Interviewer: The target is a histidine triad (HIT) protein from Thermoprotei.

Target sequence: MEDCVFCRIVRGQLDAHFVYVGGRVVVFLDKYPVTRGHALVVPKDHYRDVFDAPGDVLSEMVFVAKVVALAQREALGARGVRLVMNSGREAGQEIFHAHMHVIPYGTERMDRRPLTRAEGEAVAEALRKALERLLGASR

Starting nanobody sequence: QLQLVESGGGLVQAGGSMRLSCAASGTFFILAMGWHRQAPGKQRELVAKILGTSIKYDDSVKGRFTISRDNTKNTVYLQMNSLKVEDTAVYYCAAWTLGPEIKQYWGQGTQVTVSS

Folding the sequences together gives this model.
């Protein structure tokens, strides 16, 4: 979608702090994080919400969310992780491109203040490095 | 249980090219795929891997080897150009998927022999 902010991020037309770029799903940081490390798992294709997204895409989003949560525990010391997918305006959805929040708890509270570029770069790099360490430690 | 099947190895002269393939079956989500190699008397070492669309190469193969992945078939490829005698090794396909933690799986290996 030409006017969708998430579609524009996926196409490289808007900046974001990417943690993971897969074949069908990407992960980037929320610009107004609840906590340090708050990430979004977003399909590359435009689907409006949980009702519109195909089952195999939803499955991949959950698997990728688990990968992000493992990285949040490893790199940021998260002691709990909340997965949230809002579907519909009445449920708090504001961007009508399906996305799953992955919110680490036990990290610094951000209370939805704007993420600075420096903060975003540091957190995204920490999470990317955590993914690499988790791959290297797997046996 | 993820199964990995390599193909494409064999004998090649130095300076030549070879393409390895590896197909994965038994799961619908594979986080990363890659190649390792083990030369005689050496430890198994990473050659190249793809994590999503992010690619990493060992320094010894940069510019000569190219890794690629076909997500529709869960297949990873290694194009090896400008081969050297020191590239002689058993090449193992690797894939990373999820259990309670991230888990790595290996193929059976395929011999690549580079003769002078």
């Amino acid at each position: 979608m030409e006017d969708c902010v998430f579609c524009r991020i996926v196409r490289g037309q808007l900046d974001a702090h990417f943690v993971y770029v897969g074949g069908r799903v990407v992960v980037f940081l929320d610009k107004y994080p609840v906590t340090r490390g708050h990430a979004l798992v977003v399909p590359k294709d435009h689907y409006r919400d949980v009702f519109d997204a195909p089952g195999d895409v939803l499955s991949e989003m959950v698997f990728v969310a688990k990968v992000v949560a493992l990285a949040q525990r490893e790199a940021l010391g998260a002691r709990g992780v909340r997965l949230v997918m809002n579907s519909g305006r009445e449920a708090g959805q504001e961007i009508f491109h399906a996305h799953m929040h992955v919110i680490p708890y036990g990290t610094e509270r951000m209370d939805r203040r704007p993420l600075t570029r420096a903060e975003g770069e540091a957190v995204a790099e920490a999470l990317r490095k955590a993914l690499e360490r988790l791959l290297g430690a797997s046996r | 249980q993820l199964q990995l099947v390599e193909s494409g190895g064999g004998l090649v002269q130095a300076g030549g090219s070879m393409r390895l393939s590896c197909a994965a079956s038994g799961t619908f989500f594979i986080l990363a795929m890659g190649w390792h190699r083990q030369a005689p008397g050496k430890q198994r070492e990473l050659v190249a891997k793809i994590l999503g669309t992010s690619i990493k190469y060992d320094d010894s193969v940069k510019g000569r080897f190219t890794i690629s992945r076909d997500n529709t078939k869960n297949t990873v490829y290694l194009q090896m150009n400008s081969l050297k005698v020191e590239d002689t090794a058993v090449y193992y396909c690797a894939a990373w998927t999820l259990g309670p933690e991230i888990k790595q799986y290996w193929g059976q290996g395929t011999q690549v022999t580079v003769s002078s």

Designer: Every structure here is a computational prediction, and every outcome is calculated from the modelled interface rather than measured.

Interviewer: Numbering sequentially along each chain, the first step is P100R in the binder's CDR3. How does it alter recognition of the target?

Designer: Predicted recognition improves, and this variant becomes the parent sequence. Pro100 only grazes target Lys66, whereas Arg100 hydrogen-bonds to it through its own backbone. The benefit may therefore come from freeing the loop of proline's rigid ring more than from adding charge.

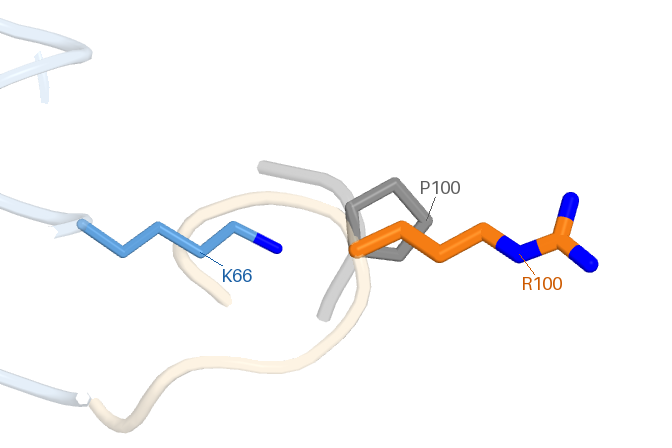
P100R beside target Lys66, with the old side chain in gray, the new one in orange and the target in blue. Throughout, dashed lines are the polar contacts of just the one model drawn; some don't hold up in repeat predictions, and the text doesn't count them.

Interviewer: Relative to that parent sequence, is a variant with T97V, R100F and Q104R, all in CDR3, tighter or looser?

Designer: Much looser in the prediction, so it is dropped. Binder Arg104 turns light contacts with target Ser138 and Arg139 into hydrogen bonds to their backbones. However, Phe100 loses the bond to target Lys66, and Val97 gives up a faint contact with target Phe63. This step cannot separate the three effects.

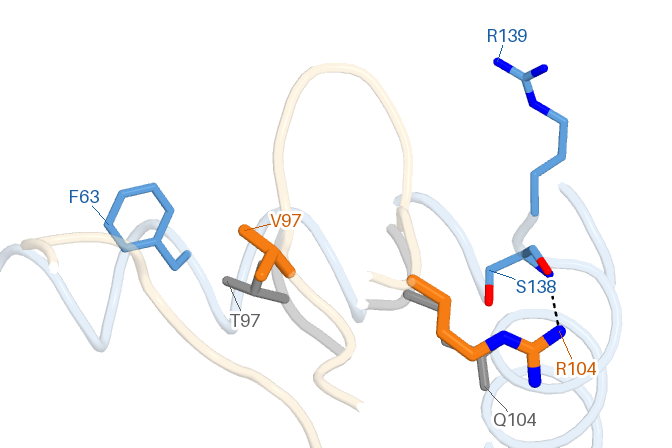
Q104R and T97V with target Phe63, Ser138 and Arg139.

Interviewer: What's the likely effect of L51D in CDR2?

Designer: Likely a large loss in binding, so leucine stays. Binder Leu51 rests against target Tyr20 and Leu135, and with aspartate the binder cannot be placed reliably. Burying a carboxylate against this hydrophobic surface probably strips away its water with little in return.

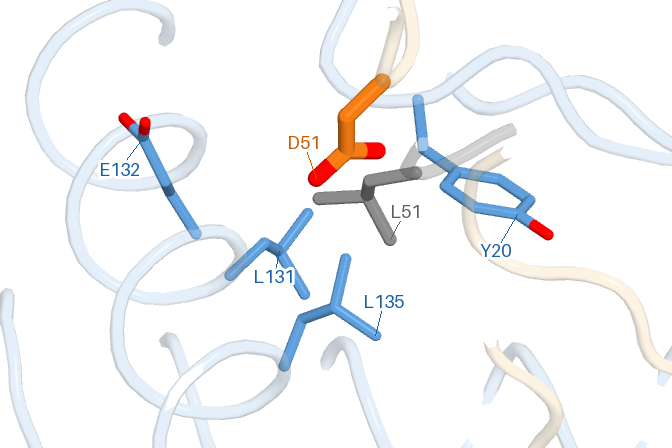
L51D with target Tyr20, Leu131, Glu132 and Leu135.

Interviewer: How does A32Y in CDR1 change the way the binder recognises the target?

Designer: Modelled recognition worsens sharply, and the mutation is discarded. Binder Ala32 just reaches target Leu135, while the tyrosine variant has no dependable binding arrangement. There may be too little room for a ring, though size need not be the only constraint.

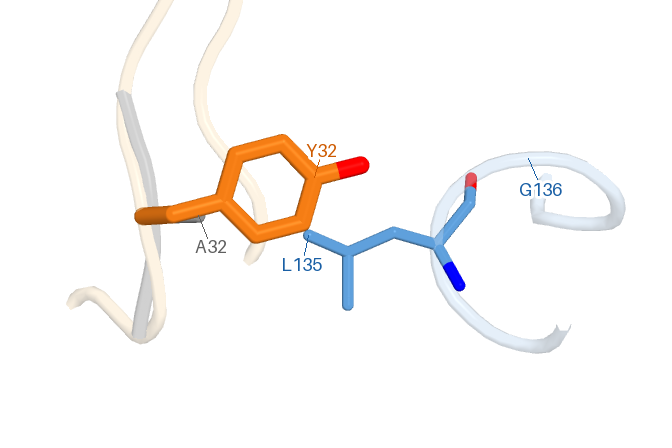
A32Y laid onto the parent sequence's pose, near target Leu135 and Gly136.

Interviewer: With A32S at the same position, is binding tighter or looser?

Designer: Far looser, by prediction, so alanine remains. Serine is close to alanine in size, yet the binder's placement again becomes uncertain. The slight contact with target Leu135 doesn't explain such sensitivity. My inference from both mutations is that this position needs to be small and nonpolar.

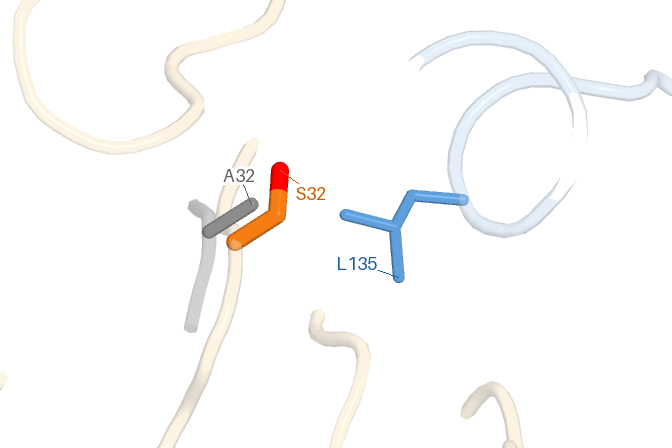
A32S beside target Leu135.

Interviewer: What should we expect from Q104R on its own?

Designer: Likely a gain in binding, and it joins the parent sequence. Binder Gln104 only brushes target Ser138 and Arg139, while the longer arginine hydrogen-bonds to the backbone of Ser138. The backbone of binder Ile102 also gains a bond to that serine, although binder Arg100 loses its bond to target Lys66. Since Q104R helps alone, the earlier triple's loss probably involves T97V, R100F or both.

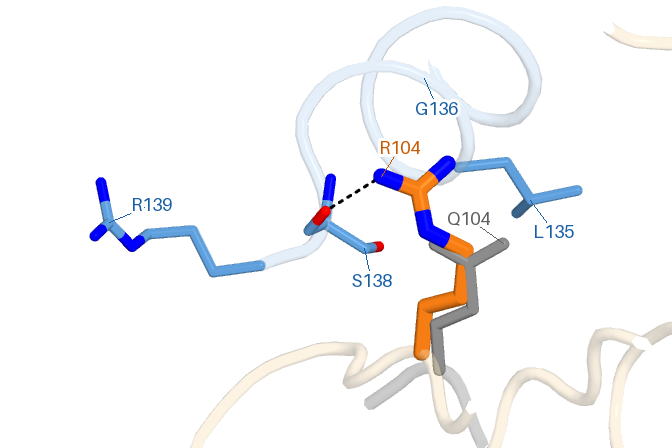
Q104R with target Leu135, Gly136, Ser138 and Arg139.

Interviewer: How do F29I, L51D and W96N, one in each CDR, affect recognition together?

Designer: Predicted recognition is much worse, and none is kept. In the parent sequence, Phe29 lies against target Glu60, Phe63 and Val64, while Trp96 presses on target Leu135 and hydrogen-bonds to its backbone. The variant gives no trustworthy complex. L51D is already damaging alone, so the cost of replacing the two aromatics is unclear.

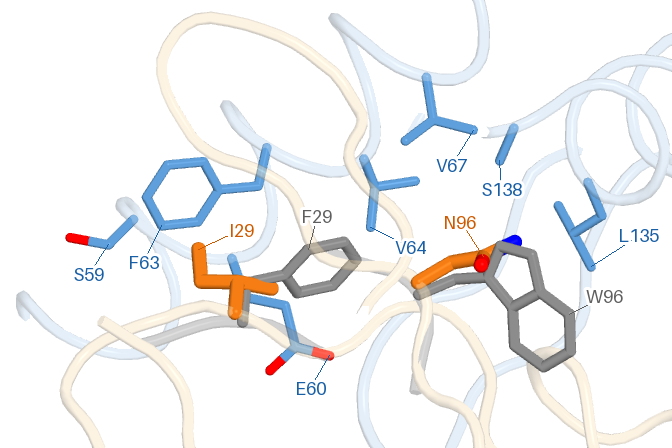
F29I and W96N laid onto the parent sequence's pose, with target residues including Glu60, Phe63, Val64 and Leu135.

Interviewer: Does combining F29Y and L31R in CDR1 with G52K in CDR2 make a tighter or a looser binder?

Designer: A far looser one is predicted, so the parent sequence stands. Binder Leu31 nestles against target Tyr20 and Val67, and binder Gly52 skims target Tyr20, Val21 and Gly22. The variant's contacts are too uncertain to read. Long, charged side chains may suit this largely nonpolar patch poorly, but no single mutation can be blamed.

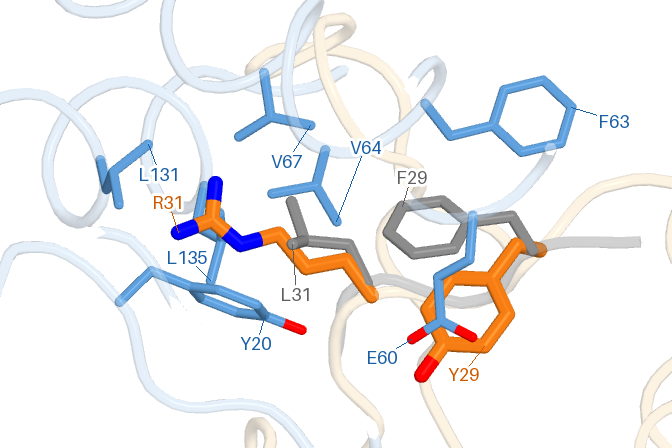
F29Y and L31R laid onto the parent sequence's pose, with target residues including Tyr20, Phe63, Val64 and Val67.

Interviewer: What's the likely effect of S54T in CDR2?

Designer: Likely no real change, and it isn't adopted at this step. Binder Ser54 has no lasting contact with the target, and threonine only brushes target Val21. Binder Arg104 also settles against target Ser138. An extra methyl group at the rim seems to matter little.

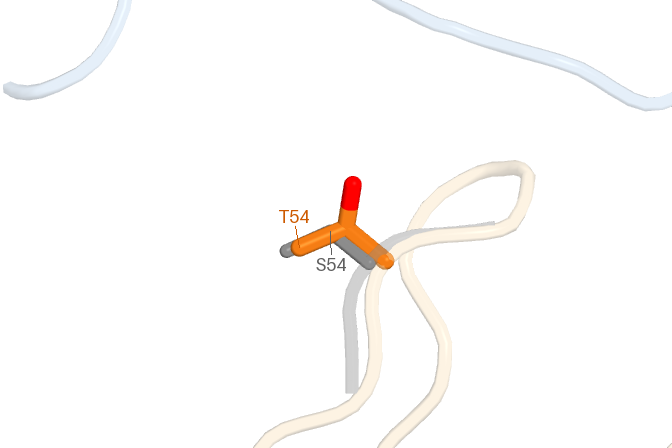
S54T, with no target residue close enough to be drawn.

Interviewer: What does F29Y alone do to recognition?

Designer: It worsens greatly in the prediction, so phenylalanine stays. Adding just a hydroxyl to the ring that meets target Glu60, Phe63 and Val64 leaves the binder without a convincing position. The site may be too snug for the extra atom, or offer it no hydrogen-bond partner. This mutation could by itself account for the loss seen alongside L31R and G52K.

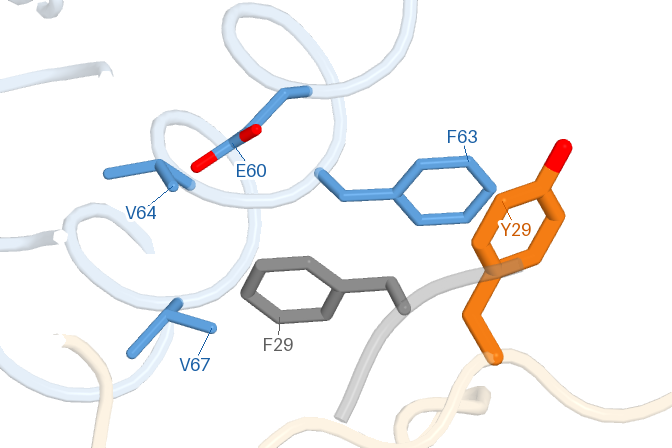
F29Y with target Glu60, Phe63, Val64 and Val67.

Interviewer: Is the CDR3 variant I102Y tighter or looser than the parent sequence?

Designer: Much looser, as computed, and it is set aside. Binder Ile102 sits against target Leu134 and bonds through its backbone to target Ser138. With tyrosine, no reliable arrangement emerges. The larger ring may not fit against the helix while the backbone keeps that bond.

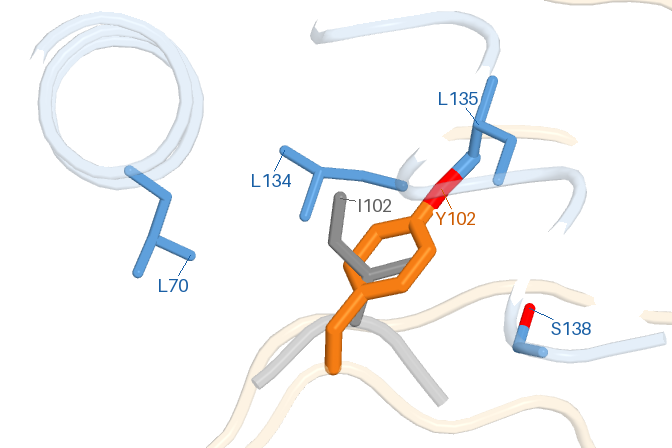
I102Y with target Leu70, Leu134, Leu135 and Ser138.

Interviewer: What is likely to follow from L31W in CDR1 with E101F and K103S in CDR3?

Designer: Likely a large loss in binding, so all three are dropped. Binder Glu101 and Lys103 have only glancing contacts, with target Leu70 and Ser138 respectively, whereas binder Leu31 fits against target Tyr20 and Val67. Crowding by tryptophan is plausible, but the variant's placement is uncertain and the mutations aren't tested separately.

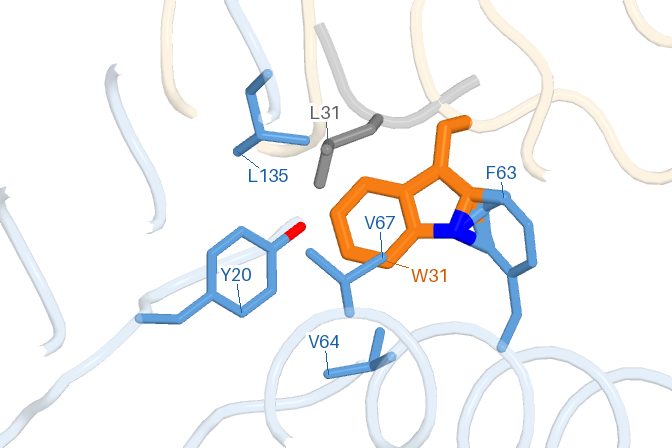
L31W with target Tyr20, Phe63, Val64, Val67 and Leu135.

Interviewer: How do T53E and S54T in CDR2, with E101G in CDR3, alter recognition?

Designer: Predicted recognition improves, and all three enter the parent sequence. Binder Glu53 loses threonine's side-chain bond to target Val21 but keeps the backbone-to-backbone bond. It lies against target Val21 and Gly22 and forms a salt bridge with target Lys44. Binder Thr54 grazes target Val21, and Gly101, like the glutamate before it, hardly meets target Leu70. Elsewhere, binder Arg100 regains its bond to target Lys66, and Arg104 rests on target Ser138.

The salt bridge is an appealing explanation, given that S54T alone is neutral, but glycine could also let CDR3 settle differently. The credit belongs to the set.

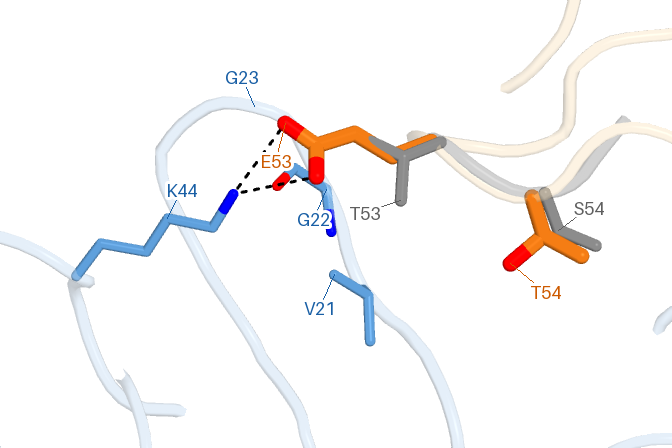
T53E and S54T with target Val21, Gly22, Gly23 and Lys44.

Interviewer: Against this new parent sequence, is G52W in CDR2 tighter or looser?

Designer: Far looser in the model, so glycine is retained. Where glycine makes only light contact, binder Trp52 hydrogen-bonds to target Tyr20 and covers Tyr20, Gly22 and Gly23. But binder Glu53 loses its backbone bond to target Val21 and its packing with Gly22. The bulky ring seems to gain its contacts by displacing more valuable ones.

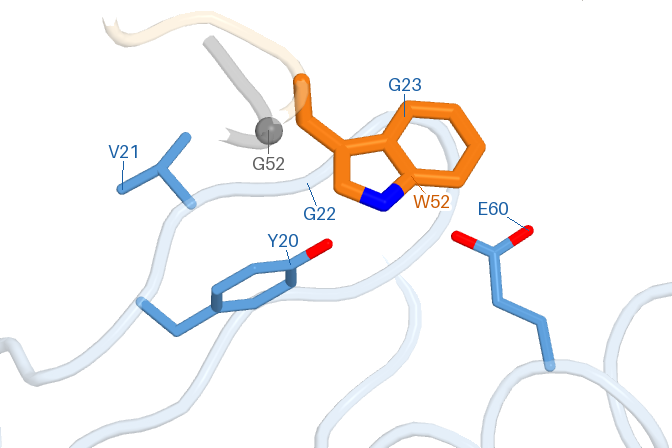
G52W with target Tyr20, Val21, Gly22, Gly23 and Glu60.

Interviewer: What's the likely effect of W96R in CDR3?

Designer: Likely a severe loss in binding, and it is not carried forward. Binder Trp96 both lies on target Leu135 and bonds to its backbone, while the arginine variant cannot be positioned with confidence. Arginine can also donate hydrogen bonds, so the broad, uncharged ring is probably what is missed.

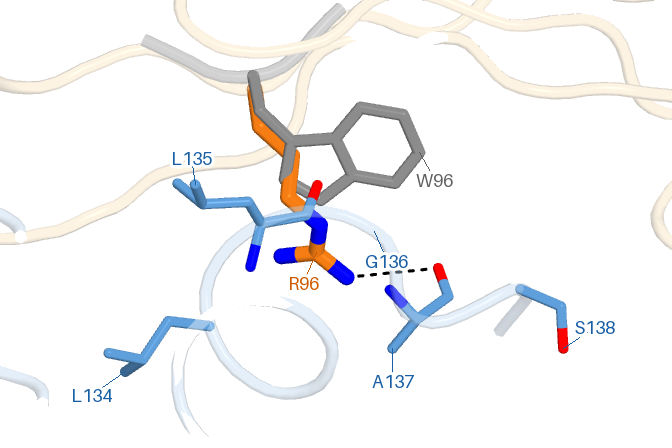
W96R with target Leu134, Leu135, Gly136, Ala137 and Ser138.

Interviewer: How does G52A affect recognition?

Designer: Computed recognition worsens greatly, so glycine stays again. Binder Ala52 gains packing against target Tyr20, but binder Leu51 loses its own, and binder Glu53 no longer rests on target Gly22. Both a methyl group and an indole disturb the neighbours, which suggests that CDR2 fits best with no side chain here.

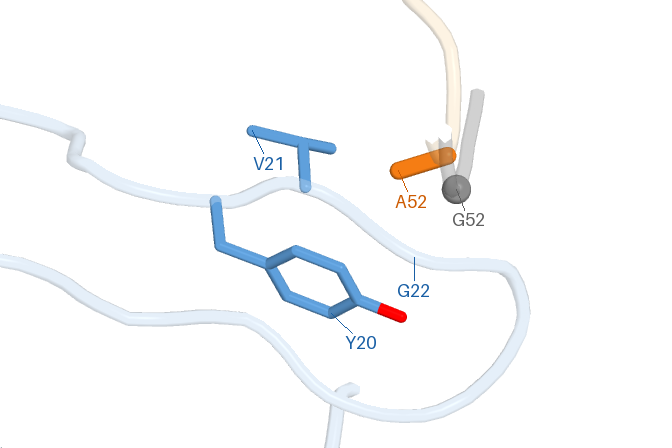
G52A with target Tyr20, Val21 and Gly22.

Interviewer: Does L98V in CDR3 give a tighter or a looser binder?

Designer: Neither; predicted affinity is about that of the parent sequence, which keeps leucine. Binder Leu98 contacts target Phe63, Lys66 and Val67. The shorter valine holds on to Phe63 and Lys66, so reaching Val67 from here appears dispensable.

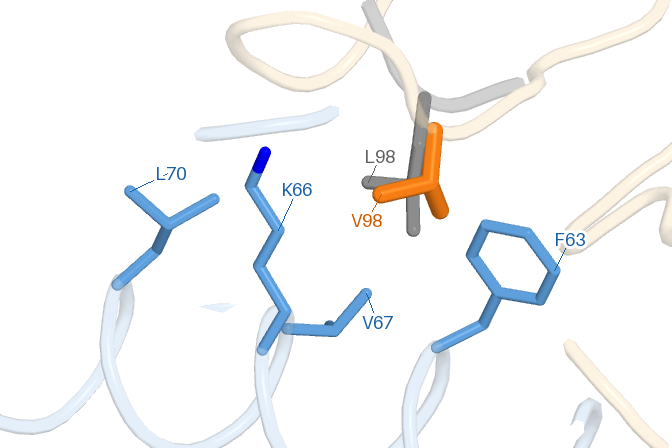
L98V with target Phe63, Lys66, Val67 and Leu70.

Interviewer: What's the expected effect of K56H in CDR2?

Designer: Likely no real change, and lysine stays. Binder Lys56 forms a salt bridge with target Glu132 in the starting design, but scarcely reaches it in the parent sequence. Histidine makes no consistent target contact, and there is apparently little left to lose.

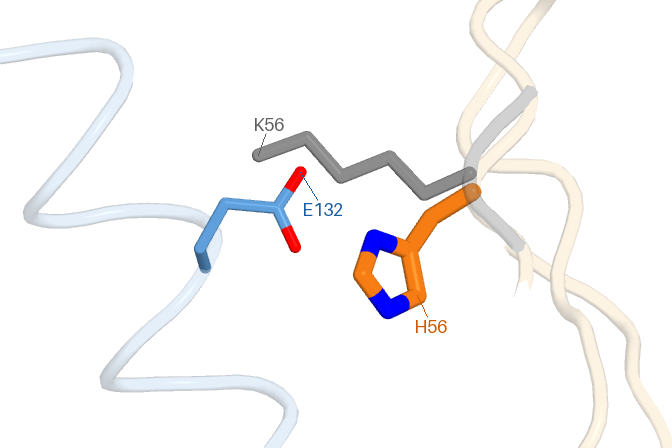
K56H beside target Glu132.

Interviewer: Which design comes out best overall?

Designer: The one carrying T53E, S54T, P100R, E101G and Q104R. It is predicted to bind far better than the starting nanobody, and its interface is modelled with confidence.

Final sequence: QLQLVESGGGLVQAGGSMRLSCAASGTFFILAMGWHRQAPGKQRELVAKILGETIKYDDSVKGRFTISRDNTKNTVYLQMNSLKVEDTAVYYCAAWTLGRGIKRYWGQGTQVTVSS

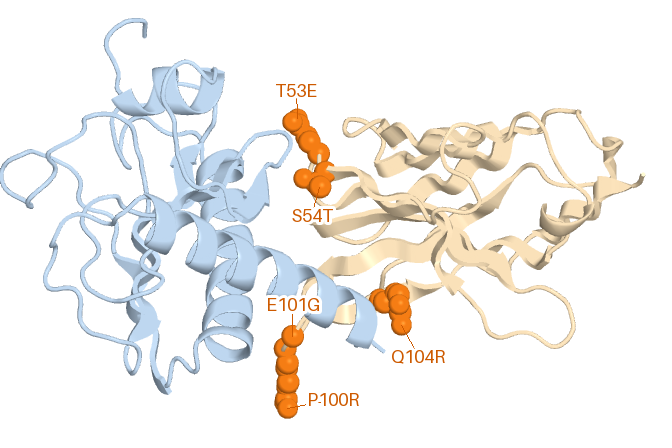
The whole final complex, with the target in pale blue, the binder in pale orange and the side chains that differ from the start as orange spheres.

Interviewer: So what does this target want from a binder?

Designer: The predictions favour a closely fitted hydrophobic centre. Binder Phe29 supplies a plain aromatic ring for the target helix bearing Phe63 and Val64. Binder Leu31 and Leu51 meet target Tyr20, while binder Leu51, Trp96 and Ile102 gather around target Leu135. Binder position 98 accepts either leucine or valine.

Around that centre, they favour well-placed polar contacts. Binder Arg104 reaches the backbone of target Ser138, and the CDR3 backbone bonds to target Lys66 and Ser138, with arginine preferred over proline at position 100. Binder Glu53 pairs with target Lys44, and binder Lys49 with target Glu132, though neither salt bridge is tested alone. Binder positions 54 and 56 tolerate the mutations tried.

The predictions also favour keeping the binder's Ala32 and Gly52. They argue against aspartate at 51, arginine at 96, tyrosine at 29 or 102, and new contacts that come at the cost of CDR2's fit along target Tyr20, Val21 and Gly22.